Mutating a helical minibinder against DegU

The target was the transcriptional regulatory protein DegU: MTTAATPITIMVTEDHGIVRQGIISILERQPDFTIVAEAKDGLEAVALYATHQPDITLMDLRMPNLEGVEAITRIREYSPDARIIILTTYDTDEDIYRGLQAGARGYILKDADFEDLVDAVRTVHKGKRYLPPNVALKLAERMDTEELTEREQDVLNLMVLGTSTPALAKALNISEGTVKFHINHIFQKLGVNDRTQAVIAALRRGLVRLDD

The starting binder had 76 residues: SAEDKIKILEEVLRIAAKILKQYGDGSEDFIKRIERVLEEDGDPDEKIIQLQWALVQAFSYIFHFEREREEKEKNQ

Predicted structure:
Amino acid sequence: MTTAATPITIMVTEDHGIVRQGIISILERQPDFTIVAEAKDGLEAVALYATHQPDITLMDLRMPNLEGVEAITRIREYSPDARIIILTTYDTDEDIYRGLQAGARGYILKDADFEDLVDAVRTVHKGKRYLPPNVALKLAERMDTEELTEREQDVLNLMVLGTSTPALAKALNISEGTVKFHINHIFQKLGVNDRTQAVIAALRRGLVRLDD
Amino acid sequence: SAEDKIKILEEVLRIAAKILKQYGDGSEDFIKRIERVLEEDGDPDEKIIQLQWALVQAFSYIFHFEREREEKEKNQ
Repeated sequence: MTTAATPITIMVTEDHGIVRQGIISILERQPDFTIVAEAKDGLEAVALYATHQPDITLMDLRMPNLEGVEAITRIREYSPDARIIILTTYDTDEDIYRGLQAGARGYILKDADFEDLVDAVRTVHKGKRYLPPNVALKLAERMDTEELTEREQDVLNLMVLGTSTPALAKALNISEGTVKFHINHIFQKLGVNDRTQAVIAALRRGLVRLDD
Repeated sequence: SAEDKIKILEEVLRIAAKILKQYGDGSEDFIKRIERVLEEDGDPDEKIIQLQWALVQAFSYIFHFEREREEKEKNQ
């Protein structure tokens, strides 16, 4: 590929230098790729995203200072169109789900072939999702349960902190009746019968982020 | 040169394979893949790519195993 097409700009986030440089070396061999930023942790990734606005961000999930899932969340709060590919080693089903729920457009394990990484970058750049079959299967199995809406997630986050129904209504600028409606739907979706069970389920399933 | 780069990458990959073997947690198939990459002949540019990616994989899992060991030690 020697055409003068606009290159795909890429940021690589990886805390270990030898791994990060190896990924960069392979990606730089592609004539349509340009590495515009390197981040060694999640806080640096968020800052560098704001500066460089790369087309594609490769994000490891386990990093110091700020986890990859939280970094994805912060980047997408600022830039809803951010196209982020998770590139990581062995992860639990919950880590996969959390990363995709945070808005990642691709998910690839480091045991994949490098051609799969290159394909993932090009696929996500075109606006498509890149999910390996085993990841797609795990996501489909989890989605058999009804997902919480964004508002239900807001309510659940505050419930875990012990926030009362009146305080929830005030914090979210909605009526107490509307809060109770969301709480009942959370119970139904989580398969629980009371608030204590919902809080336990949320913590065990990783449905709640404990922000600073 | 390409040959010099291949030689260096092969040396580092052999070291990485020895380290992975020390963790002993069912990585035999992955180590065999590394050994296959080391033994294969072919176009030097393709060889460099295969070696570089094998290094990324090997060190990613070395660091993964190190992190797991450290977390286990903290939870004692």

The site on DegU had a largely hydrophobic stretch (I18, V19, G22, I23, I26, F114 and L117), bordered by R29 and E115. Beside it lay more polar loops carrying D15, H16, R62, T89, Y90 and K110 through D113. The binder lay across both with its third helix. All structures and binding outcomes here were computed, and nothing was measured at the bench. Each mutant was compared with the parent sequence, meaning the best design up to that point.

The first mutant was R33→K + H64→K. Binder R33, on helix 2, had only grazed target D111, while H64 had hydrogen-bonded to target T89 and rested against T89 and Y90. Predicted binding was higher, and this became the parent sequence. K33 hydrogen-bonded to the backbone of D111, and K64 to that of T89 while staying against Y90. Flexible lysines may have reached these loop carbonyls more easily, though neither mutation was tested alone.

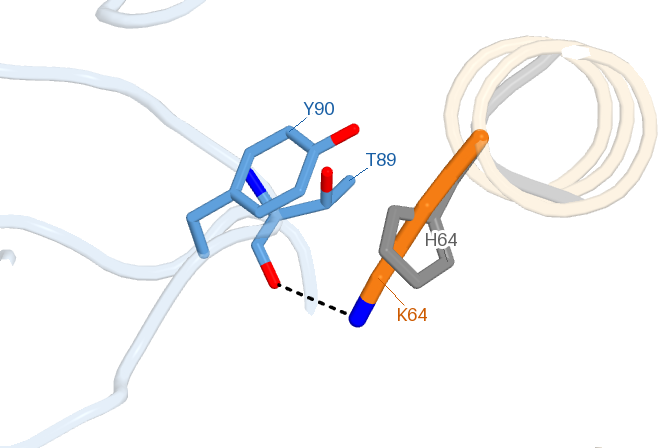
H64→K beside T89 and Y90, with the old side chain gray, the new one orange and target residues blue. Dashes in these pictures mark polar contacts in a single prediction; the text goes by what most predictions agree on, which may be fewer bonds.

In S60→F + K64→Q, the serine had hydrogen-bonded to target K110 and the lysine had lain along T89 and Y90. Swapping these in left a much weaker predicted binder. F60 pressed against T88, T89 and K110 without the hydrogen bond, Q64 held T89 but lost Y90, and binder V56 came off target I23. The ring was plausibly too bulky for this spot and displaced the helix.

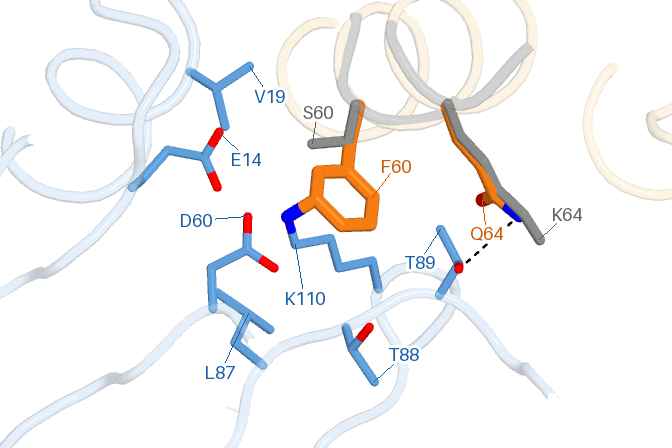
S60→F + K64→Q, with target residues including V19, T88, T89 and K110.

Next came D43→E + E46→Y + I49→L + Q57→T. Binder D43 and E46 had no lasting target contact, I49 sat against R29 and F114, and Q57 hydrogen-bonded to the backbone of K110, D111 and A112. This variant was expected to bind more strongly than the parent sequence, and replaced it. Y46 leaned on F114 and hydrogen-bonded to E115, L49 kept the same neighbours, T57 retained the K110 backbone bond, and E43 stayed clear. Binder W53 also reached target L87 and K110. Extending the interface with tyrosine was a reasonable explanation, but any of the four could have contributed.

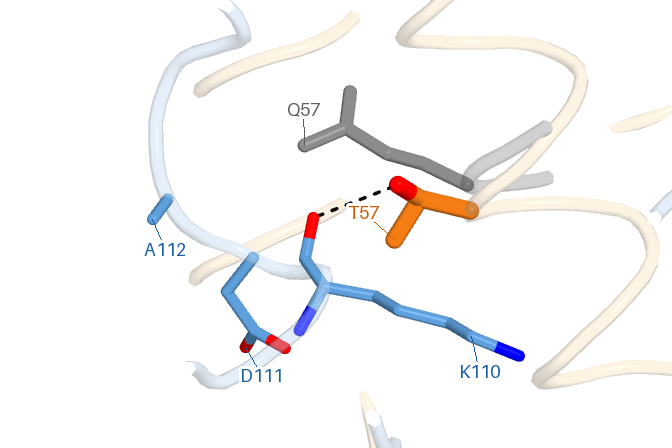
Q57→T beside target K110, D111 and A112.

Q52→N + S60→D + F63→Y changed a glutamine that brushed target S25 and I26, the serine at K110, and a phenylalanine nestled against H16, I18 and V19. The model suggested far lower affinity and could not place the binder reliably. With no contacts to read, I could only guess that burying a carboxylate at 60 or a hydroxyl at 63 was costly.

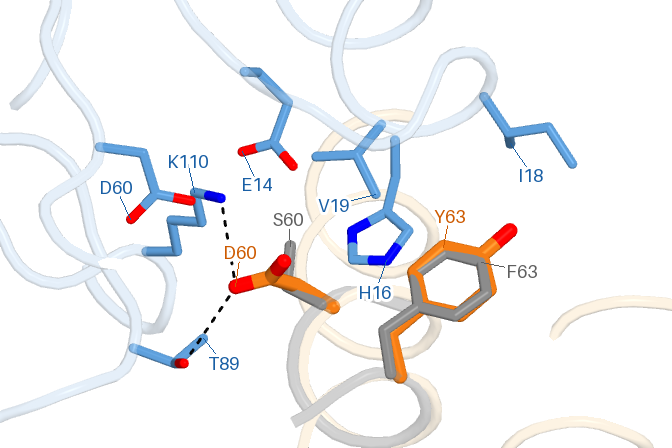
S60→D + F63→Y, with target residues including H16, I18, V19 and K110.

In D4→E + F59→H, binder D4 was away from the interface on helix 1, and F59 touched target I18. Put simply, the mutant was predicted to stick about as before, so the parent sequence stayed. E4 remained out of contact and H59 still met I18, although binder V56 lost I23. A more polar ring apparently served well enough there.

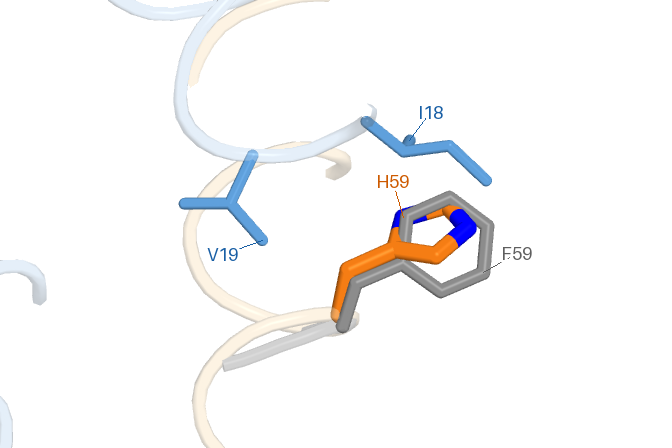
F59→H beside target I18 and V19.

Y46→F + T57→S + Y61→F + R67→Y altered four contacts. Binder Y46 had engaged F114 and E115, T57 had held K110, Y61 had touched T89 and hydrogen-bonded to D111, and R67 had formed a salt bridge with D15. For this set, computed binding was lower. The phenylalanines remained against the target but lacked the tyrosine hydrogen bonds, S57 kept only its backbone bond, and Y67 merely skimmed Y90. The lost polar interactions probably added up.

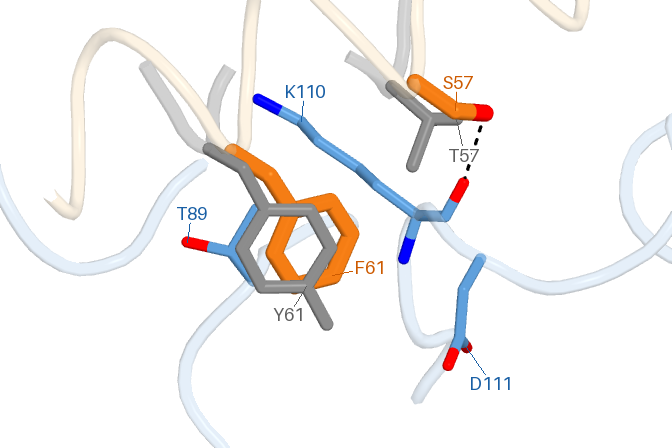
Y61→F + T57→S beside target T89, K110 and D111.

L49→Y + K64→G replaced the leucine against target R29 and F114 and the lysine against Y90. The pair left a far weaker binder in the prediction, with no dependable bound arrangement. Tyrosine may have crowded the leucine's niche, while glycine removed a contacting side chain and tends to destabilize helices.

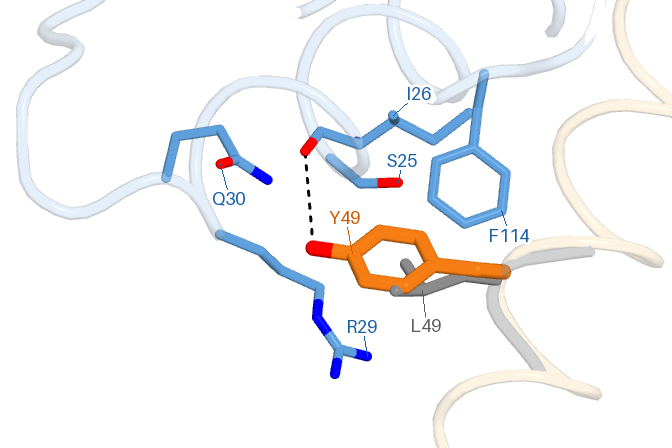
L49→Y, with target residues including I26, R29 and F114.

In F30→I + V56→T + S60→A, binder F30 had been at the fringe of target D111, V56 had covered G22 and I23, and S60 had hydrogen-bonded to K110. The variant showed stronger predicted binding and became the parent sequence. I30 settled against D111, T56 against V19 and G22, and A60 against V19 and K110. Binder W53 picked up I23 while releasing L87 and K110. The serine's hydrogen bond was evidently dispensable, and a small, helix-favoring alanine may have suited the spot, though the credit belonged to the set.

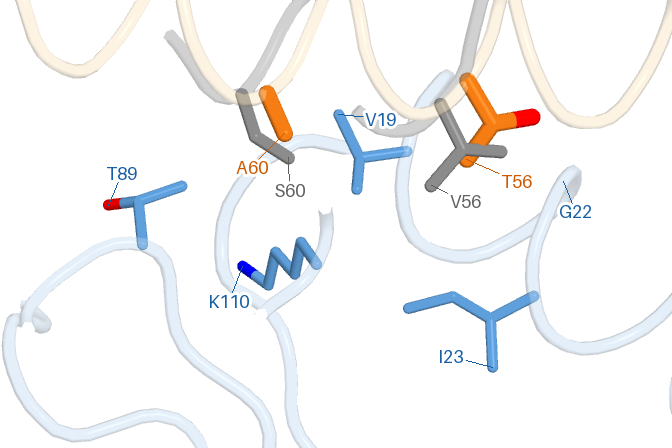
V56→T + S60→A, with target residues including V19, G22, I23 and K110.

D45→E + L55→I + E66→A involved helix 3 residues that made no consistent contact with DegU. The model put affinity about where it had been, and the mutations were not kept. The replacements also stayed off the target, which probably explained the result. Binder R67 gained contact with target R62, including a backbone hydrogen bond, to no evident benefit.

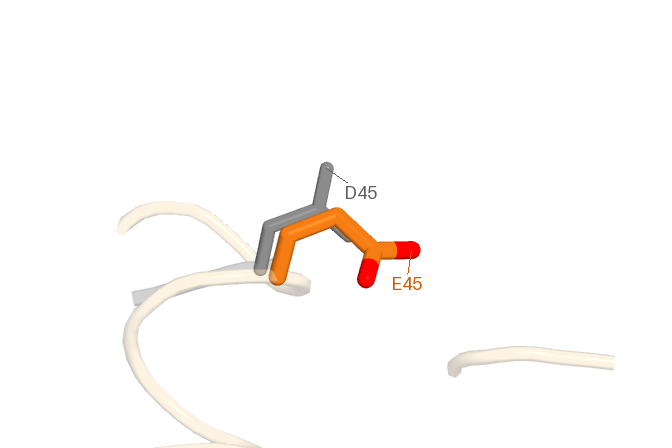
D45→E, with no target residue close enough to draw.

Then came I30→M + L49→E + F63→V + R67→L. The old residues had met, respectively, target D111, R29 and F114, the H16/I18/V19 patch, and D15. This mutant was predicted to stick far less tightly, and its placement was uncertain. Likely costs included a charge beside F114, less cover over the patch and the loss of the arginine's charge, but they could not be separated.

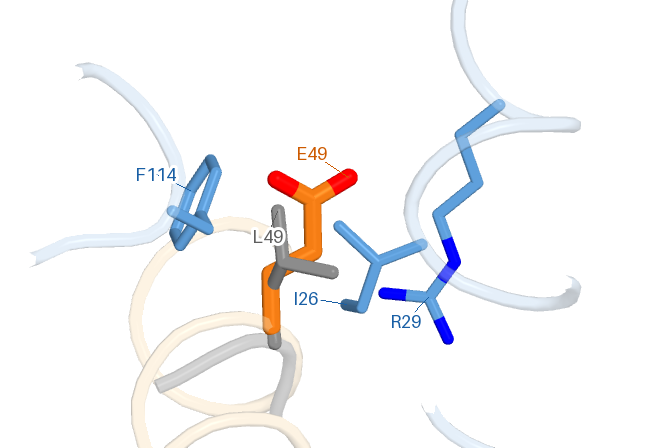
L49→E beside target I26, R29 and F114.

In Y46→R + T56→S + R67→I, the tyrosine had engaged target F114 and E115, the threonine V19 and G22, and the arginine D15. Modelled binding was lower. R46 formed a salt bridge with E115 but left F114, S56 hydrogen-bonded to the V19 backbone and stayed on G22, and I67 hardly reached Y90. The new polar contacts seemingly failed to make up for the lost packing and the D15 salt bridge.

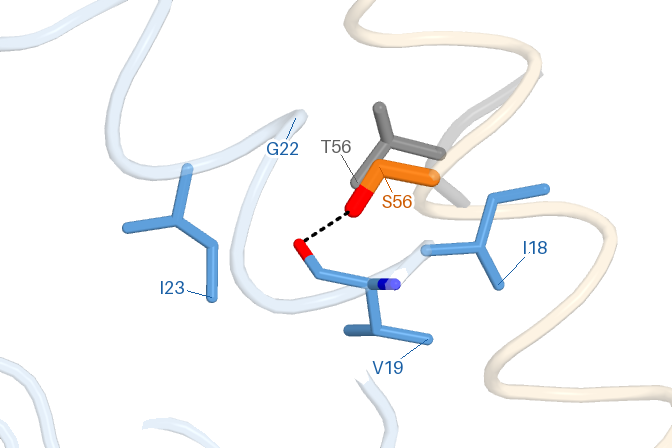
T56→S beside target I18, V19, G22 and I23.

Q50→K + F59→H changed a glutamine at the margin of target F114 and the ring on I18. The swap left a roughly equal binder by prediction and was not adopted. K50 lay against F114, and H59 kept I18. The added contact may have been too peripheral to matter.

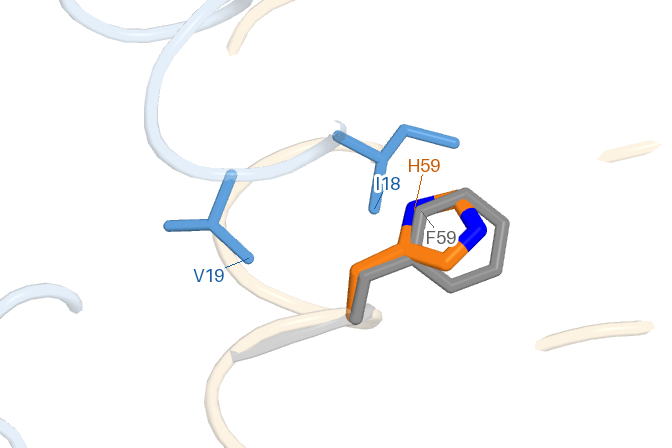
F59→H next to target I18 and V19.

I15→K + D41→E + F59→H combined that same change at target I18 with two at binder positions outside the interface, on helix 1 and in a loop. Expected binding was on par with the parent sequence, which was retained. K15 and E41 found no target partner and H59 again touched I18, so the interface had little reason to respond.

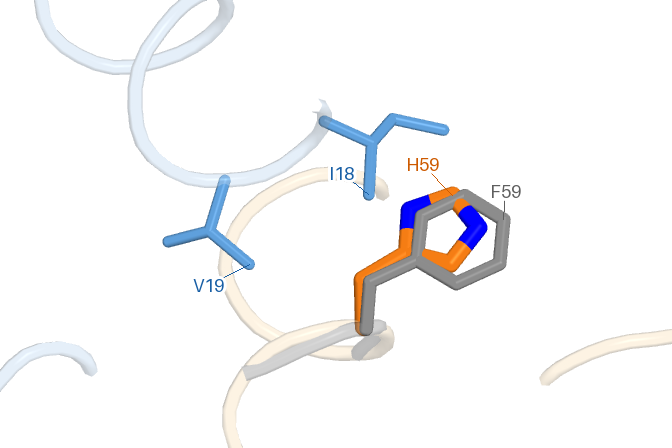
F59→H, with I18 and V19 of the target.

In I30→P + K33→Y + F59→W + R67→L, binder I30 and K33 had both rested on target D111, with K33 also bonding to its backbone. F59 had met I18, and R67 had paired with D15. The model suggested much lower affinity. P30 nearly left D111, Y33 touched D111 and D113 without the hydrogen bond, W59 stayed on I18, and L67 lost the salt bridge. Binder R36 gained one with D113, but A60 and Y61 slipped off K110 and K64 lost its T89 bond. Proline may have distorted helix 2, compounding the direct losses.

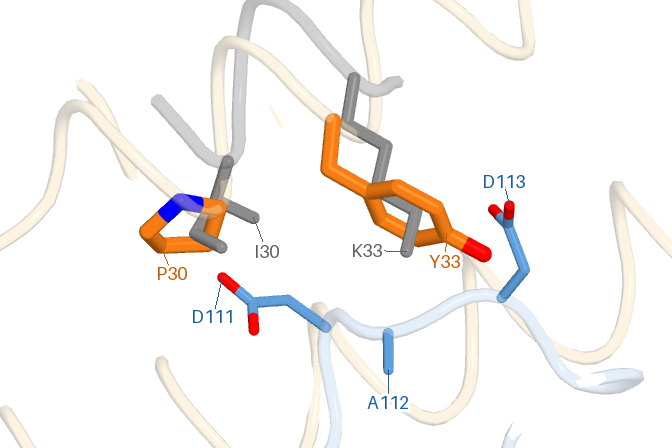
K33→Y + I30→P beside target D111, A112 and D113.

D25→E + Y46→L + T57→Q + Y61→Q covered a noncontacting aspartate, the tyrosine at target F114 and E115, the threonine at K110 and D111, and the tyrosine spanning T89, K110 and D111. In short, the mutant was predicted to stick much less tightly. Q57 regained the starting design's backbone bonds, but L46 only brushed F114, and neither Q61 nor E25 held onto the target. Losing both aromatic rings probably outweighed the extra hydrogen bonds.

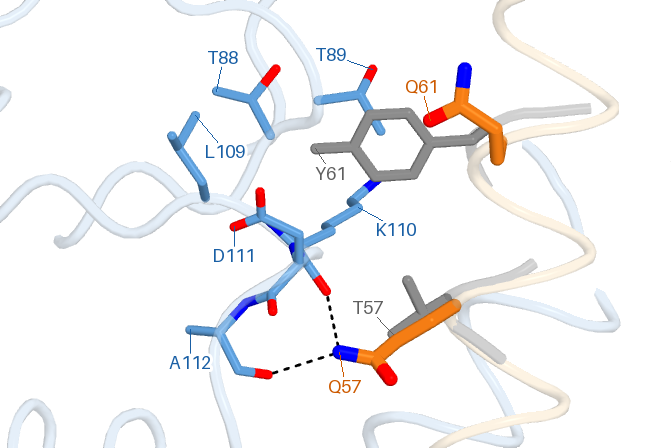
T57→Q + Y61→Q, with target residues including T89, K110, D111 and A112.

For I30→A + L49→Y + Q50→E + K64→E, the old contacts were target D111 at binder position 30, R29 and F114 at 49, a glancing one with F114 at 50, and T89 and Y90 at 64. Predicted binding was far lower, and no trustworthy complex emerged. Tyrosine may again have crowded position 49, and the new glutamates could have been repelled by nearby acidic target residues.

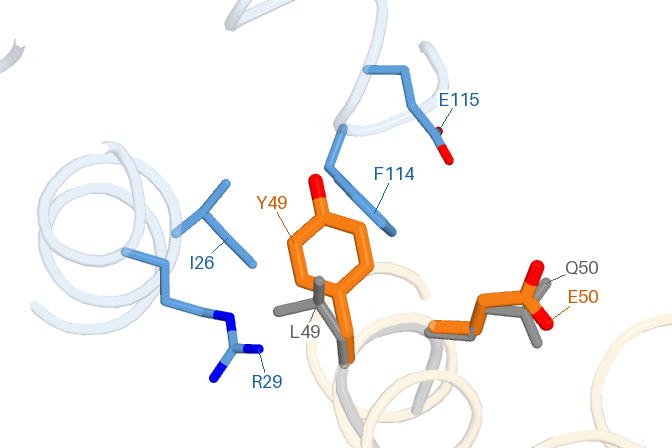
L49→Y + Q50→E laid onto the parent's pose, with target I26, R29, F114 and E115.

In D4→E + Q52→E + F59→H, binder D4 and Q52 had no stable target partner in the parent sequence, and F59 lay on I18. These swaps gave an about equally good predicted binder and were not carried forward. E52 formed a salt bridge with target R29, H59 kept I18, and E4 stayed away. Exposed salt bridges often barely repay the cost of shedding water, which may have applied here.

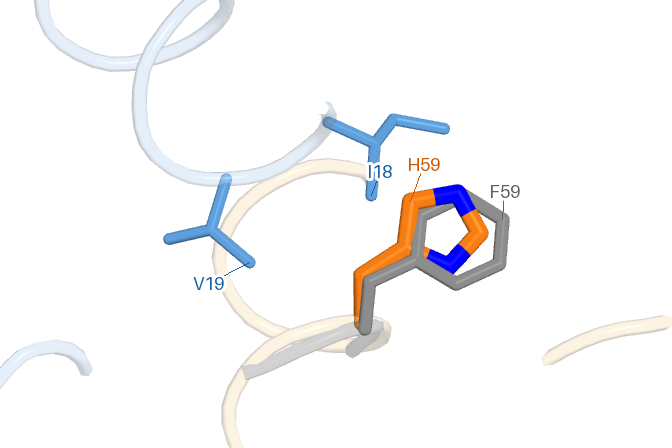
F59→H alongside target I18 and V19.

Y46→V + L49→S + W53→F shrank the residues around target F114. Binder Y46 had also bonded to E115, and L49 had touched R29. W53 had nestled among I23, I26, D113, F114 and L117, hydrogen-bonding to the A112 backbone. The variant was expected to bind far more weakly than the parent sequence, and the model found no convincing way to dock it. Presumably too much hydrophobic surface was removed, and phenylalanine could not supply the indole's hydrogen bond.

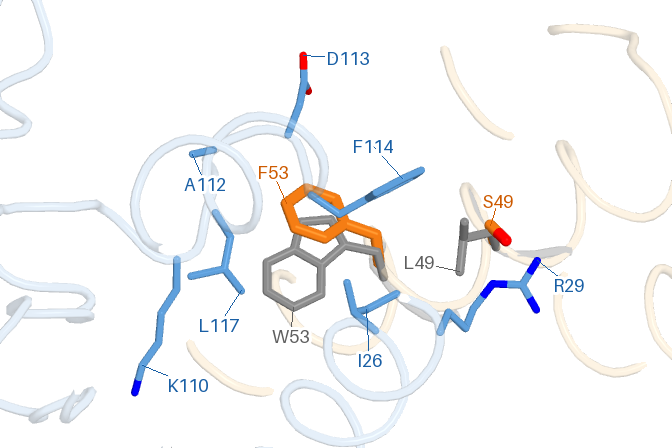
W53→F + L49→S laid onto the parent's pose, with target residues including I26, R29, A112, F114 and L117.

The best design overall carried F30→I + R33→K + D43→E + E46→Y + I49→L + V56→T + Q57→T + S60→A + H64→K. It had a confidently modelled interface and was predicted to bind far better than the start.

Its sequence was: SAEDKIKILEEVLRIAAKILKQYGDGSEDIIKKIERVLEEDGEPDYKILQLQWALTTAFAYIFKFEREREEKEKNQ

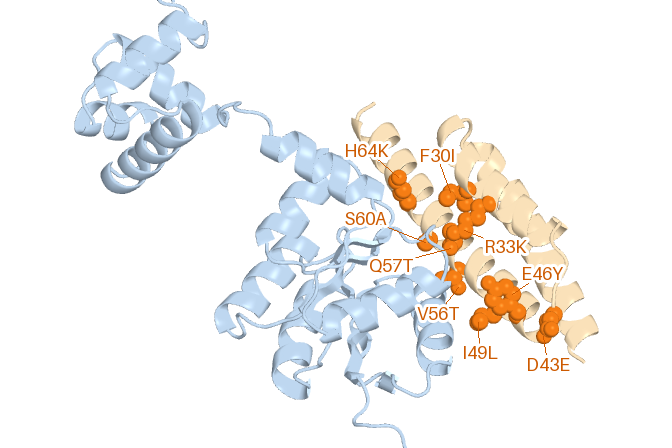
The whole final complex, with the target pale blue, the binder pale orange and side chains that differ from the start as orange spheres.

Since the mutations always came in groups, the preferences at individual positions were inferences. Around target F114, the predictions favored tryptophan at binder position 53, a medium aliphatic residue at 49, and tyrosine at 46, which could both contact F114 and bond to E115. Along the target's V19 helix, they favored compact residues at 56 and 60 (threonine and alanine) and phenylalanine at 63. Position 59 accepted either phenylalanine or histidine against I18.

Against the target's loops, the predictions favored binder K33, T57 and K64 for backbone hydrogen bonds, I30 and Y61 for packing, and R67 for its salt bridge to target D15. They disfavored mutants with bulk or negative charge at 60, tyrosine or small or charged polar residues at 49, proline at 30, or loss of Y46, Y61, K64 or R67. Changes confined to the outer surface, or adding a contact at the rim through 50 or 52, left predicted binding about the same.